Student: The target is a bacterial TfoX N-terminal domain-containing protein: MAYSEDIATHIRQALAHLPDVEEKKMFGGLAFMVNNKMCMTANANRMMCRIDPALHEEALQREGCTTVVMKGREYRGYVYIHADSLKTPADFDYWVSLAVDFNEKIKDA

The starting antibody Fv has a heavy chain (HC) and a light chain (LC), each numbered sequentially: VH: QVKLVQSGAEVKKPGASVKVSCKASGYTYGDYIIAWVRQAPGQGLEWIGEIDLEDGTTNYAQKFQGRATMTADTSTSTVYMELSSLRSEDTAVYYCARHYGMMDDFEVWGQGTTVTVSS VL: DIQMTQSPSSLSASVGDRVTITCQASQDIDNELNWYQQKPGKAPKLLIYYADNLKSGVPSRFSGSGSGTDYTFTISSLQPEDIATYYCQQAYSLPLTFGGGTKVEIK

The two are predicted to dock like this:
């Protein structure tokens, strides 16, 4: 299992202001757990984000965004963003905000 | 909180069918997979299959393929599991359960529906 | 299908004892392993997810560990309310499968 340290460092920095963040090796990468729920994951050449499922189809319109598929299932609200689409801080900030906003909505679920 | 409420107990003859309902209530965010798990008297837990409440996509354990049929009514947030060609070994408590996220960790369970198959 | 072999099938222990239950998967499941408690007449209750993560509200005397094919569930100091049957469940692939259960009693 491998993950991009560059992606992991950006996620770590973006989440540094939040309490209750843990890093765990999950899903073939380094998962960032916020409020004991998966929020984002750094993978080898992509990042996974858990976003509001209502935004899933809109999110897919962005370049480099694809649905997470595991166990033969599509997971609405879970997206991979390819590293080629994460070149600037603004690229990261967009996805970070969606993931953090959703995590806040579900933190007590 | 999310709750799953199931239909009442059923007594059936061999060869019949049973249809059990599971109504979801409370707050849910996009994790619409409902699984069905059964437990025969004095036995362990057995996963039957699952249905995505949003789009009706199903997955069944091979043992139940062709006998179990799961359907969903998204307008009422209710899923149904029908088991056909019943046999005495289908006597069990049938649970619906849902997970939250990709972990397939069942944190919410229905109260269970007892199905008794006897001559 | 992934088979889950859970041991022991039953045990008796005194209040305060350390209790250990094991599950072995028929293949590597990459820590995608959950633990449930079930009391008589009740639905199972999730205690631990992804091998070692305690669900919110679950007492800290419960813990999980392991990797690959071998997983362990521990009650550090058994309490009377812990009388139940415990199940492991792999979440690595469909169909999801459970261990055979471990019935825990107080002697």
């Amino acid at each position: 299992m491998a993950y991009s340290e560059d992606i992991a460092t950006h996620i770590r920095q973006a989440l540094a202001h939040l309490p209750d963040v843990e890093e765990k090796k999950m899903f073939g990468g380094l998962a960032f757990m916020v409020n004991n729920k998966m929020c984002m994951t750094a993978n080898a050449n992509r990042m996974m984000c858990r976003i509001d499922p209502a935004l899933h189809e809109e999110a897919l319109q962005r370049e480099g965004c694809t649905t997470v598929v595991m166990k033969g299932r599509e997971y609405r609200g879970y997206v991979y963003i390819h590293a080629d689409s994460l070149k600037t801080p603004a690229d990261f900030d967009y996805w970070v905000s969606l993931a953090v906003d959703f995590n806040e909505k579900i933190k007590d679920a | 909180q999310v709750k799953l409420v199931q239909s009442g107990a059923e007594v059936k003859k061999p060869g019949a069918s049973v249809k059990v309902s599971c109504k979801a209530s409370g707050y849910t965010y996009g994790d619409y997979i409902i699984a069905w798990v059964r437990q025969a008297p004095g036995q362990g837990l057995e996963w039957i299959g699952e249905i995505d409440l949003e789009d009706g996509t199903t997955n069944y354990a091979q043992k139940f393929q062709g006998r179990a049929t799961m359907t969903a009514d998204t307008s009422t947030s209710t899923v149904y599991m029908e088991l056909s060609s019943l046999r005495s070994e289908d006597t069990a408590v049938y649970y619906c359960a849902r997970h939250y996220g990709m972990m397939d960790d069942f944190e919410v369970w229905g109260q269970g529906t007892t199905v008794t198959v006897s001559s | 299908d992934i088979q889950m072999t859970q041991s022991p099938s039953s045990l008796s222990a005194s209040v305060g004892d350390r209790v250990t239950i094991t599950c072995q998967a028929s293949q590597d499941i990459d820590n995608e392993l959950n633990w449930y408690q079930q009391k008589p007449g009740k639905a199972p209750k999730l205690l631990i997810y992804y091998a070692d993560n305690l669900k919110s509200g679950v007492p800290s005397r419960f813990s999980g560990s392991g990797s690959g094919t071998d997983y362990t569930f521990t009650i550090s100091s058994l309490q009377p309310e812990d009388i139940a049957t415990y199940y492991c469940q792999q979440a690595y692939s469909l169909p999801l499968t459970f261990g055979g259960g471990t019935k825990v009693e107080i002697k």

Tutor: All structures and binding effects here are computed predictions, not laboratory measurements.

Student: In the first round, what do HC G56L, G101F and M102L do to affinity?

Tutor: They sharply reduce predicted affinity. Originally, HC M102 in CDR-H3 nestles among target F27, M48, V68, M70, Y75 and Y78, while the two glycines make little or no contact. The variant cannot be placed reliably on the target, so contacts cannot explain the drop. The starting design remains the current lead.

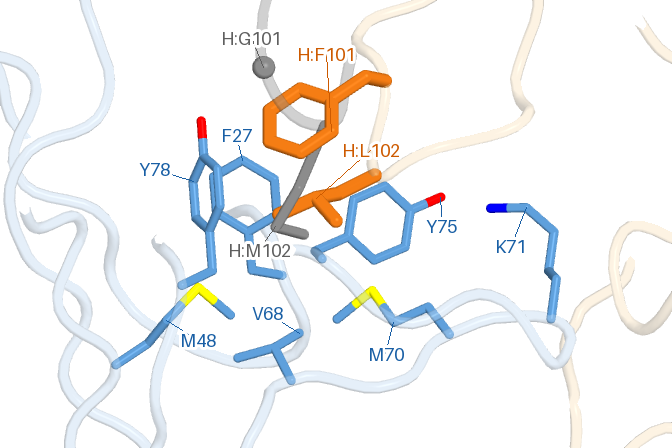
HC M102L and G101F near target F27, M48, Y75 and Y78, with old side chains gray, new ones orange and target residues blue. The close-ups each come from a single predicted structure, whose polar contacts are dashed; the text counts only contacts that most of the models share.

Student: Rate HC Y29K and Y100F with LC A91L: helps, hurts, or neutral?

Tutor: Neutral, as modelled. HC position 29 loses its packing on target F102, K105 and I106, and LC 91 loses a backbone hydrogen bond to target K71. HC 100 moves from target R50 to I106 and A109, while HC D104 trades salt bridges with target K71 and R73 for one with K37. Gains and losses may cancel.

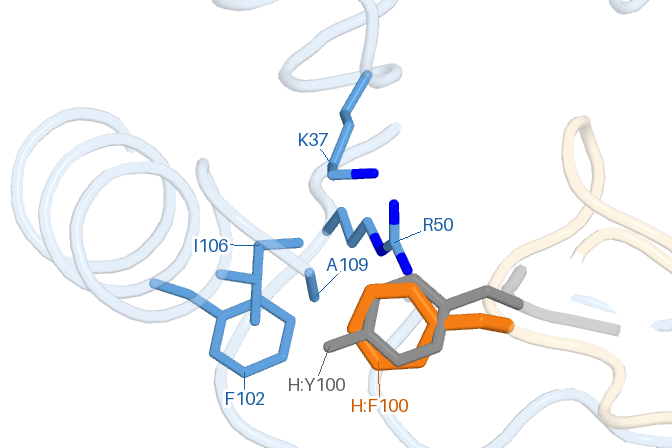
HC Y100F with target K37, R50, F102, I106 and A109.

Student: Does the HC I33F and M102L variant bind more tightly than the current lead?

Tutor: No, predicted binding is essentially unchanged. HC F33 lies against target R73, as isoleucine did. HC L102 keeps methionine's hydrophobic partners except target V68, and LC Y50 picks up target F27. Both swaps preserve nonpolar character, which may explain the tolerance.

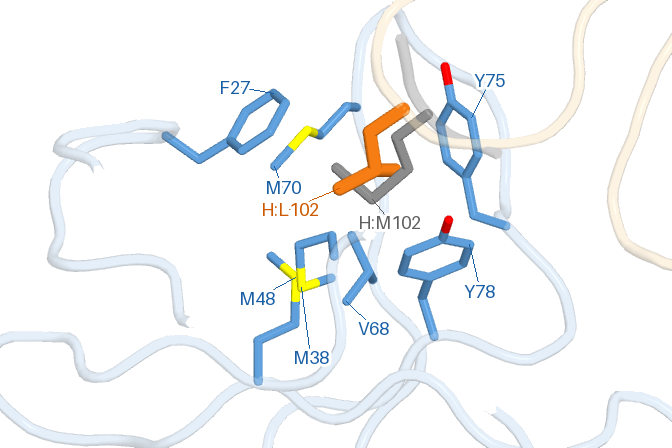
HC M102L among target F27, M48, V68, M70, Y75 and Y78.

Student: Do HC Y29N and G30K improve binding?

Tutor: No, the prediction is worse. In CDR-H1, the small, polar N29 gives up tyrosine's packing on the target's F102, K105 and I106 helix, and K30 finds no steady partner. New contacts elsewhere apparently fail to compensate. Round two also lost that packing without a net penalty, so it may not be the whole cause.

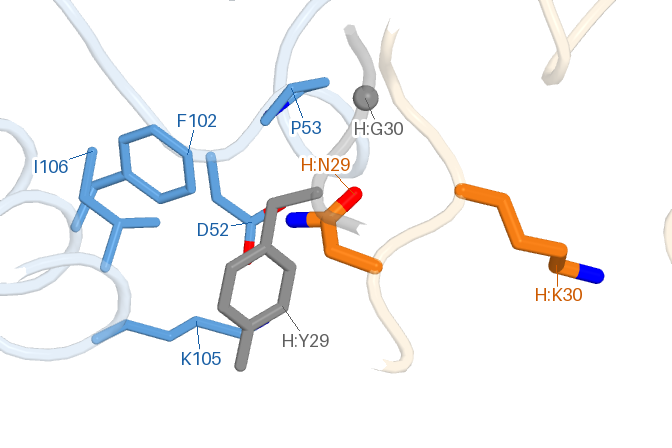
HC Y29N and G30K near target P53, F102, K105 and I106.

Student: What happens to affinity with HC Y29W and M102L?

Tutor: Predicted affinity stays about level. Tryptophan keeps target K105 and I106 but loses F102, while leucine exchanges target V68 for M38. The larger ring brings no evident advantage.

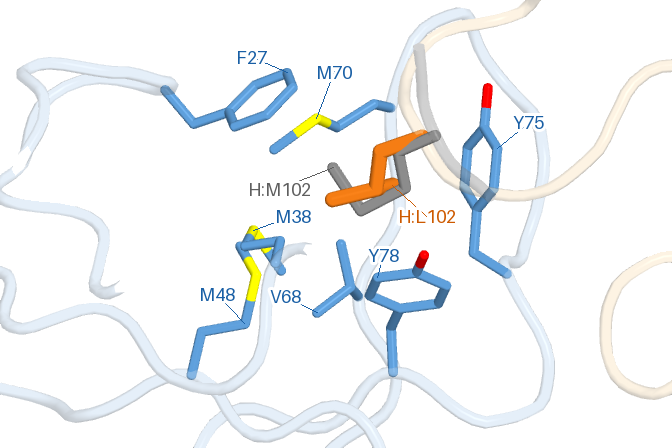
HC M102L with target F27, M38, M48, V68, Y75 and Y78.

Student: How would you rate HC D31R with N59W?

Tutor: The pair is predicted to hurt. HC D31 forms a salt bridge with target R50, whereas arginine loses it and only grazes target R76. HC W59 adds packing on target R73, but that probably cannot offset reversing a charge beside such a basic surface.

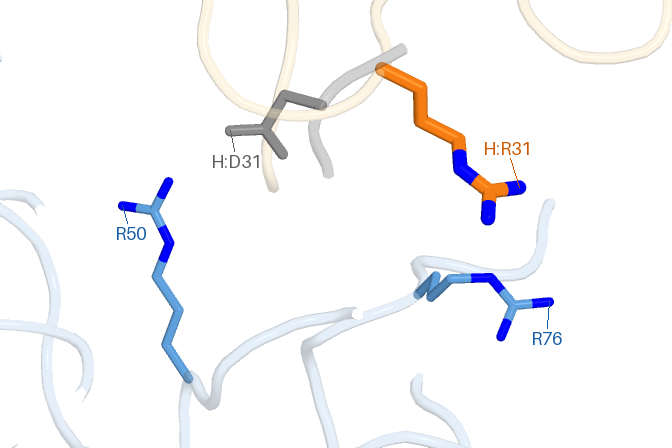
HC D31R with target R50 and R76.

Student: With HC I33F, Y100E and M102L, is binding tighter?

Tutor: Yes, it is predicted to be tighter, and this becomes the current lead. HC Y100 simply rested against target R50, but glutamate forms salt bridges with both R50 and K37. The other two edits were neutral together in round three, so Y100E makes the difference in this background, probably by matching those positive charges.

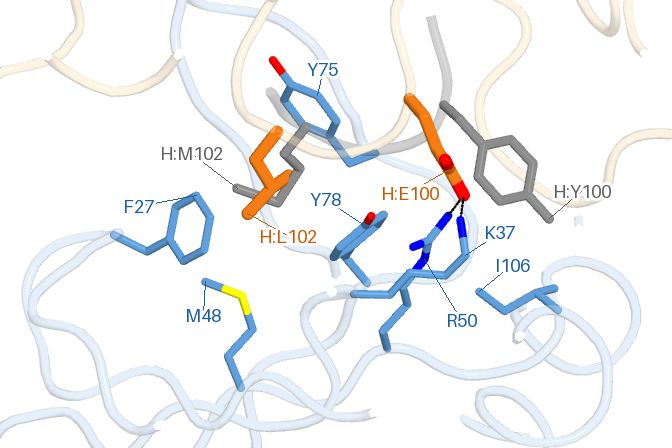
HC M102L and Y100E with target F27, K37, M48, R50, Y75 and Y78.

Student: Do HC F33A, H99F and L102M improve binding?

Tutor: No, they make computed binding worse. Alanine loses the contact with target R73, although HC F99 now packs there. Methionine regains target V68, while LC L94 loses target K71. Since both methionine and leucine have been tolerated at HC 102, suspicion falls on the other two edits.

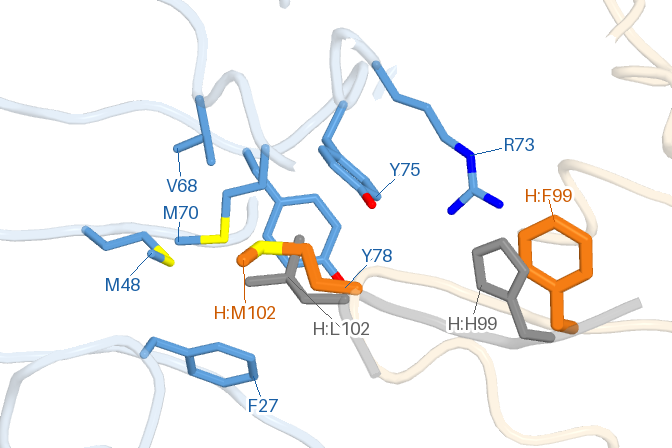
HC L102M and H99F with target F27, M48, V68, R73, Y75 and Y78.

Student: What do HC E54I, LC E32H and LC Y50W do to affinity?

Tutor: They lower it in the prediction. Isoleucine gives up HC E54's salt bridge with target R76. LC 32 only brushes target K71 either way, and LC W50 extends its packing from target M26 to F27. Losing a polar partner for R76 may outweigh that gain.

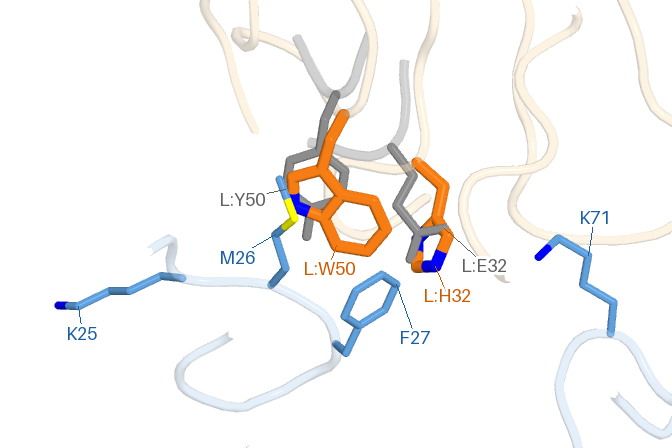
LC Y50W and E32H with target K25, M26, F27 and K71.

Student: Rate HC H99S with G101F: helps, hurts, or neutral?

Tutor: It helps, by prediction, and both edits join the current lead. Where glycine offered almost nothing, HC F101 packs against target Y75, R76 and Y78. Serine drops a marginal contact with target R73, and HC G30's backbone and D52 now engage target R76. G101F also appeared in round one, so its surroundings seem to matter; the smaller serine may make room.

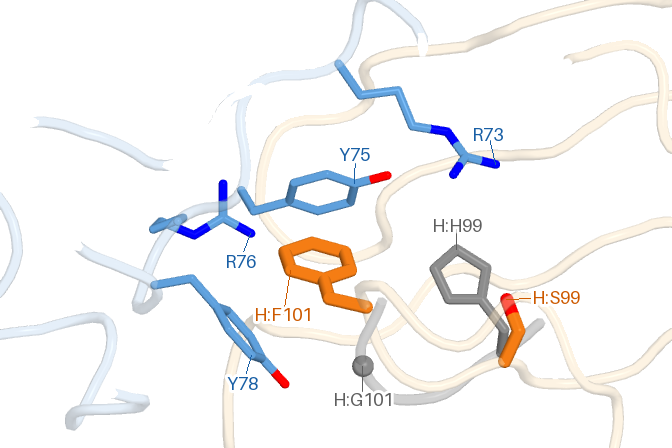
HC G101F and H99S with target R73, Y75, R76 and Y78.

Student: Does the HC G30K and F101L variant bind more tightly than the current lead?

Tutor: No, modelled binding is weaker. Leucine keeps target Y75 and Y78 but loses R76, and HC 30 loses its backbone hydrogen bond to that arginine. HC D52 and D55 also lose their salt bridges to it, while HC E54 gains one. A loosened hold on R76 is a plausible cause.

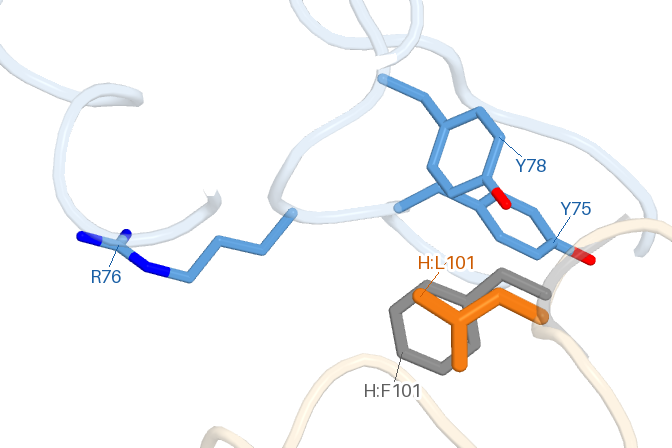
HC F101L with target Y75, R76 and Y78.

Student: Do HC G30H, D52R and D104G improve binding?

Tutor: No, the prediction is far worse. Glycine removes HC D104's salt bridges with target K71 and R73. HC R52 puts a positive charge beside target R76 where a salt bridge stood, and HC 30 loses its hydrogen bond there. HC D31 also parts from target R50. Together, these changes probably wreck the charge match.

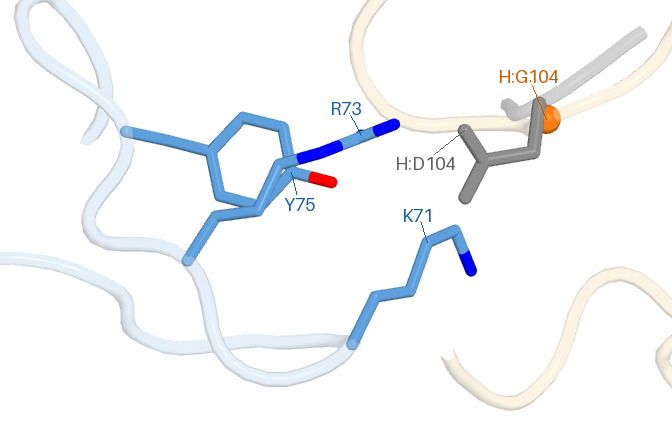
HC D104G with target K71, R73 and Y75.

Student: How does affinity respond to HC F101M with LC Y49K and Y92N?

Tutor: Predicted affinity falls steeply. Methionine keeps target Y75 and gains a backbone hydrogen bond to R73, but loses R76 and Y78. LC Y49, a framework residue, packs on target M26, which lysine abandons. LC 92 stays marginal. HC L102 and M103 also lose target M48 and M26, respectively, suggesting broad damage to the hydrophobic contact.

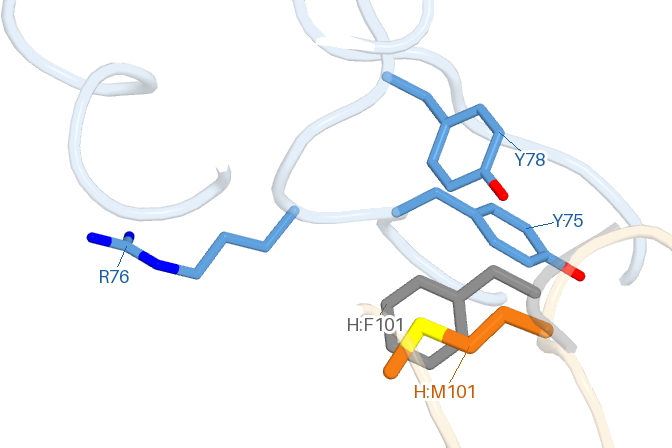
HC F101M with target Y75, R76 and Y78.

Student: What is your rating for HC F33L with LC Y49K?

Tutor: They are expected to hurt. Leucine still contacts target R73, but lysine again leaves target M26. HC F101 loses target Y78, and HC L102 exchanges M48 for M38. Y49K appears in two weaker variants, making it a suspect, though it is never tested alone.

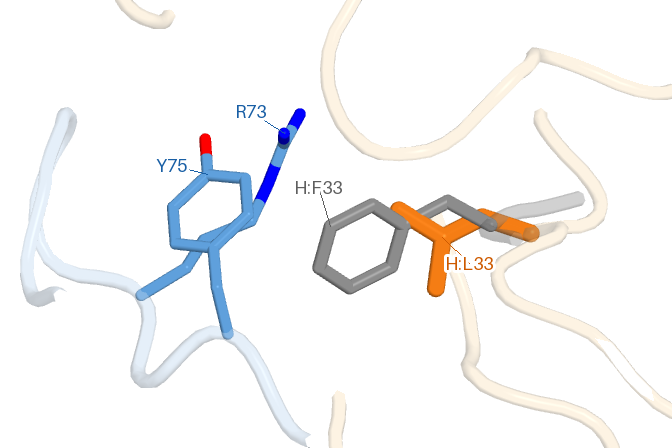
HC F33L with target R73 and Y75.

Student: With HC E54Q, HC D55N and LC L96F, is binding tighter?

Tutor: Yes, computed binding is tighter, and all three enter the current lead. In CDR-H2, Q54 keeps glutamate's packing on target R76, adds P53 and hydrogen-bonds to R76's backbone. HC N55 gives up a salt bridge to R76, and LC F96 just grazes target R73. With other contacts also lost, these changes only partly explain the gain.

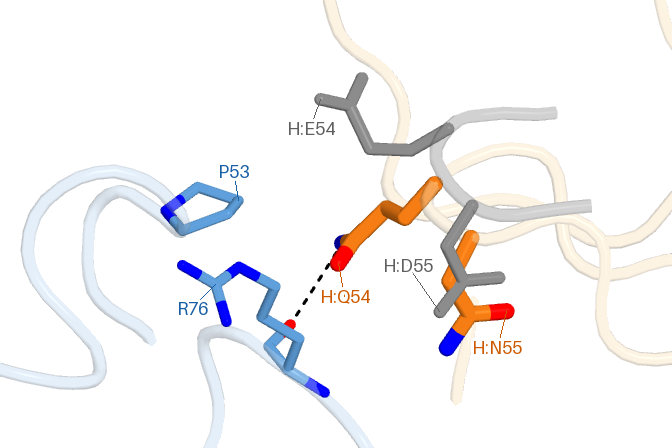
HC E54Q and D55N with target P53 and R76.

Student: Do HC D52Q and L102T improve binding?

Tutor: No, predicted binding worsens. HC D52, now only marginally in contact, becomes a glutamine that hydrogen-bonds to target E74's backbone. Threonine keeps target F27, Y75 and Y78 but trades M48 for M70. A smaller, polar side chain probably suits this greasy pocket poorly.

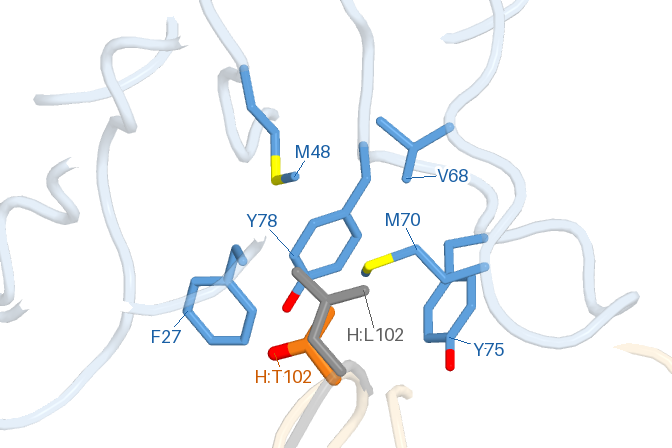
HC L102T among target F27, M48, M70, Y75 and Y78.

Student: Which design is best overall?

Tutor: The one from round fifteen, which is predicted to bind far better than the start, with a confidently modelled interface. It carries HC I33F, E54Q, D55N, H99S, Y100E, G101F and M102L, plus LC L96F: VH: QVKLVQSGAEVKKPGASVKVSCKASGYTYGDYFIAWVRQAPGQGLEWIGEIDLQNGTTNYAQKFQGRATMTADTSTSTVYMELSSLRSEDTAVYYCARSEFLMDDFEVWGQGTTVTVSS VL: DIQMTQSPSSLSASVGDRVTITCQASQDIDNELNWYQQKPGKAPKLLIYYADNLKSGVPSRFSGSGSGTDYTFTISSLQPEDIATYYCQQAYSLPFTFGGGTKVEIK

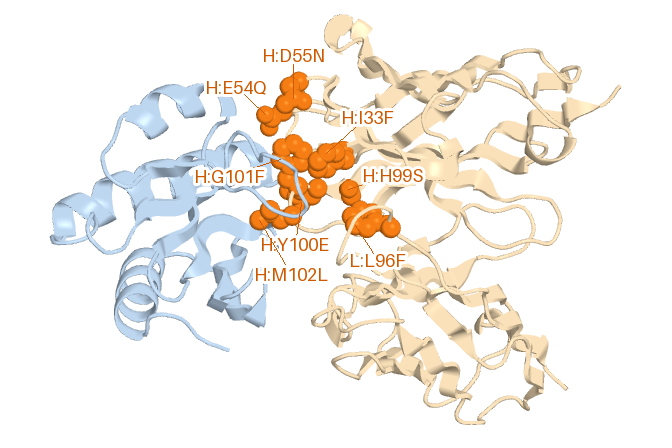
The final complex, with the target pale blue, the binder pale orange and changed side chains as orange spheres.

Student: So what does this target want from a binder?

Tutor: The predictions favor a hydrophobic core ringed by acids. In the core, they favor phenylalanine at HC 101 against target Y75 and Y78, alongside serine at HC 99, and leucine or methionine at HC 102 against target F27 and M48. HC M103, LC Y49 and LC Y50 cover target M26, and a bulky nonpolar HC 33 rests on target R73.

Around that core, HC E100 pairs with target K37 and R50, HC D31 with R50, HC E50 with R73, HC D104 with K71 and R73, and LC E32 with K71. Glutamate at HC 100 is the best-isolated gain. Near target R76, neutral amides at HC 54 and 55 also serve.

Though the evidence comes from combined edits, the predictions argue against positive charges at HC 30, 31 or 52 or LC 49, and against shrinking the side chains at HC 101 and 102.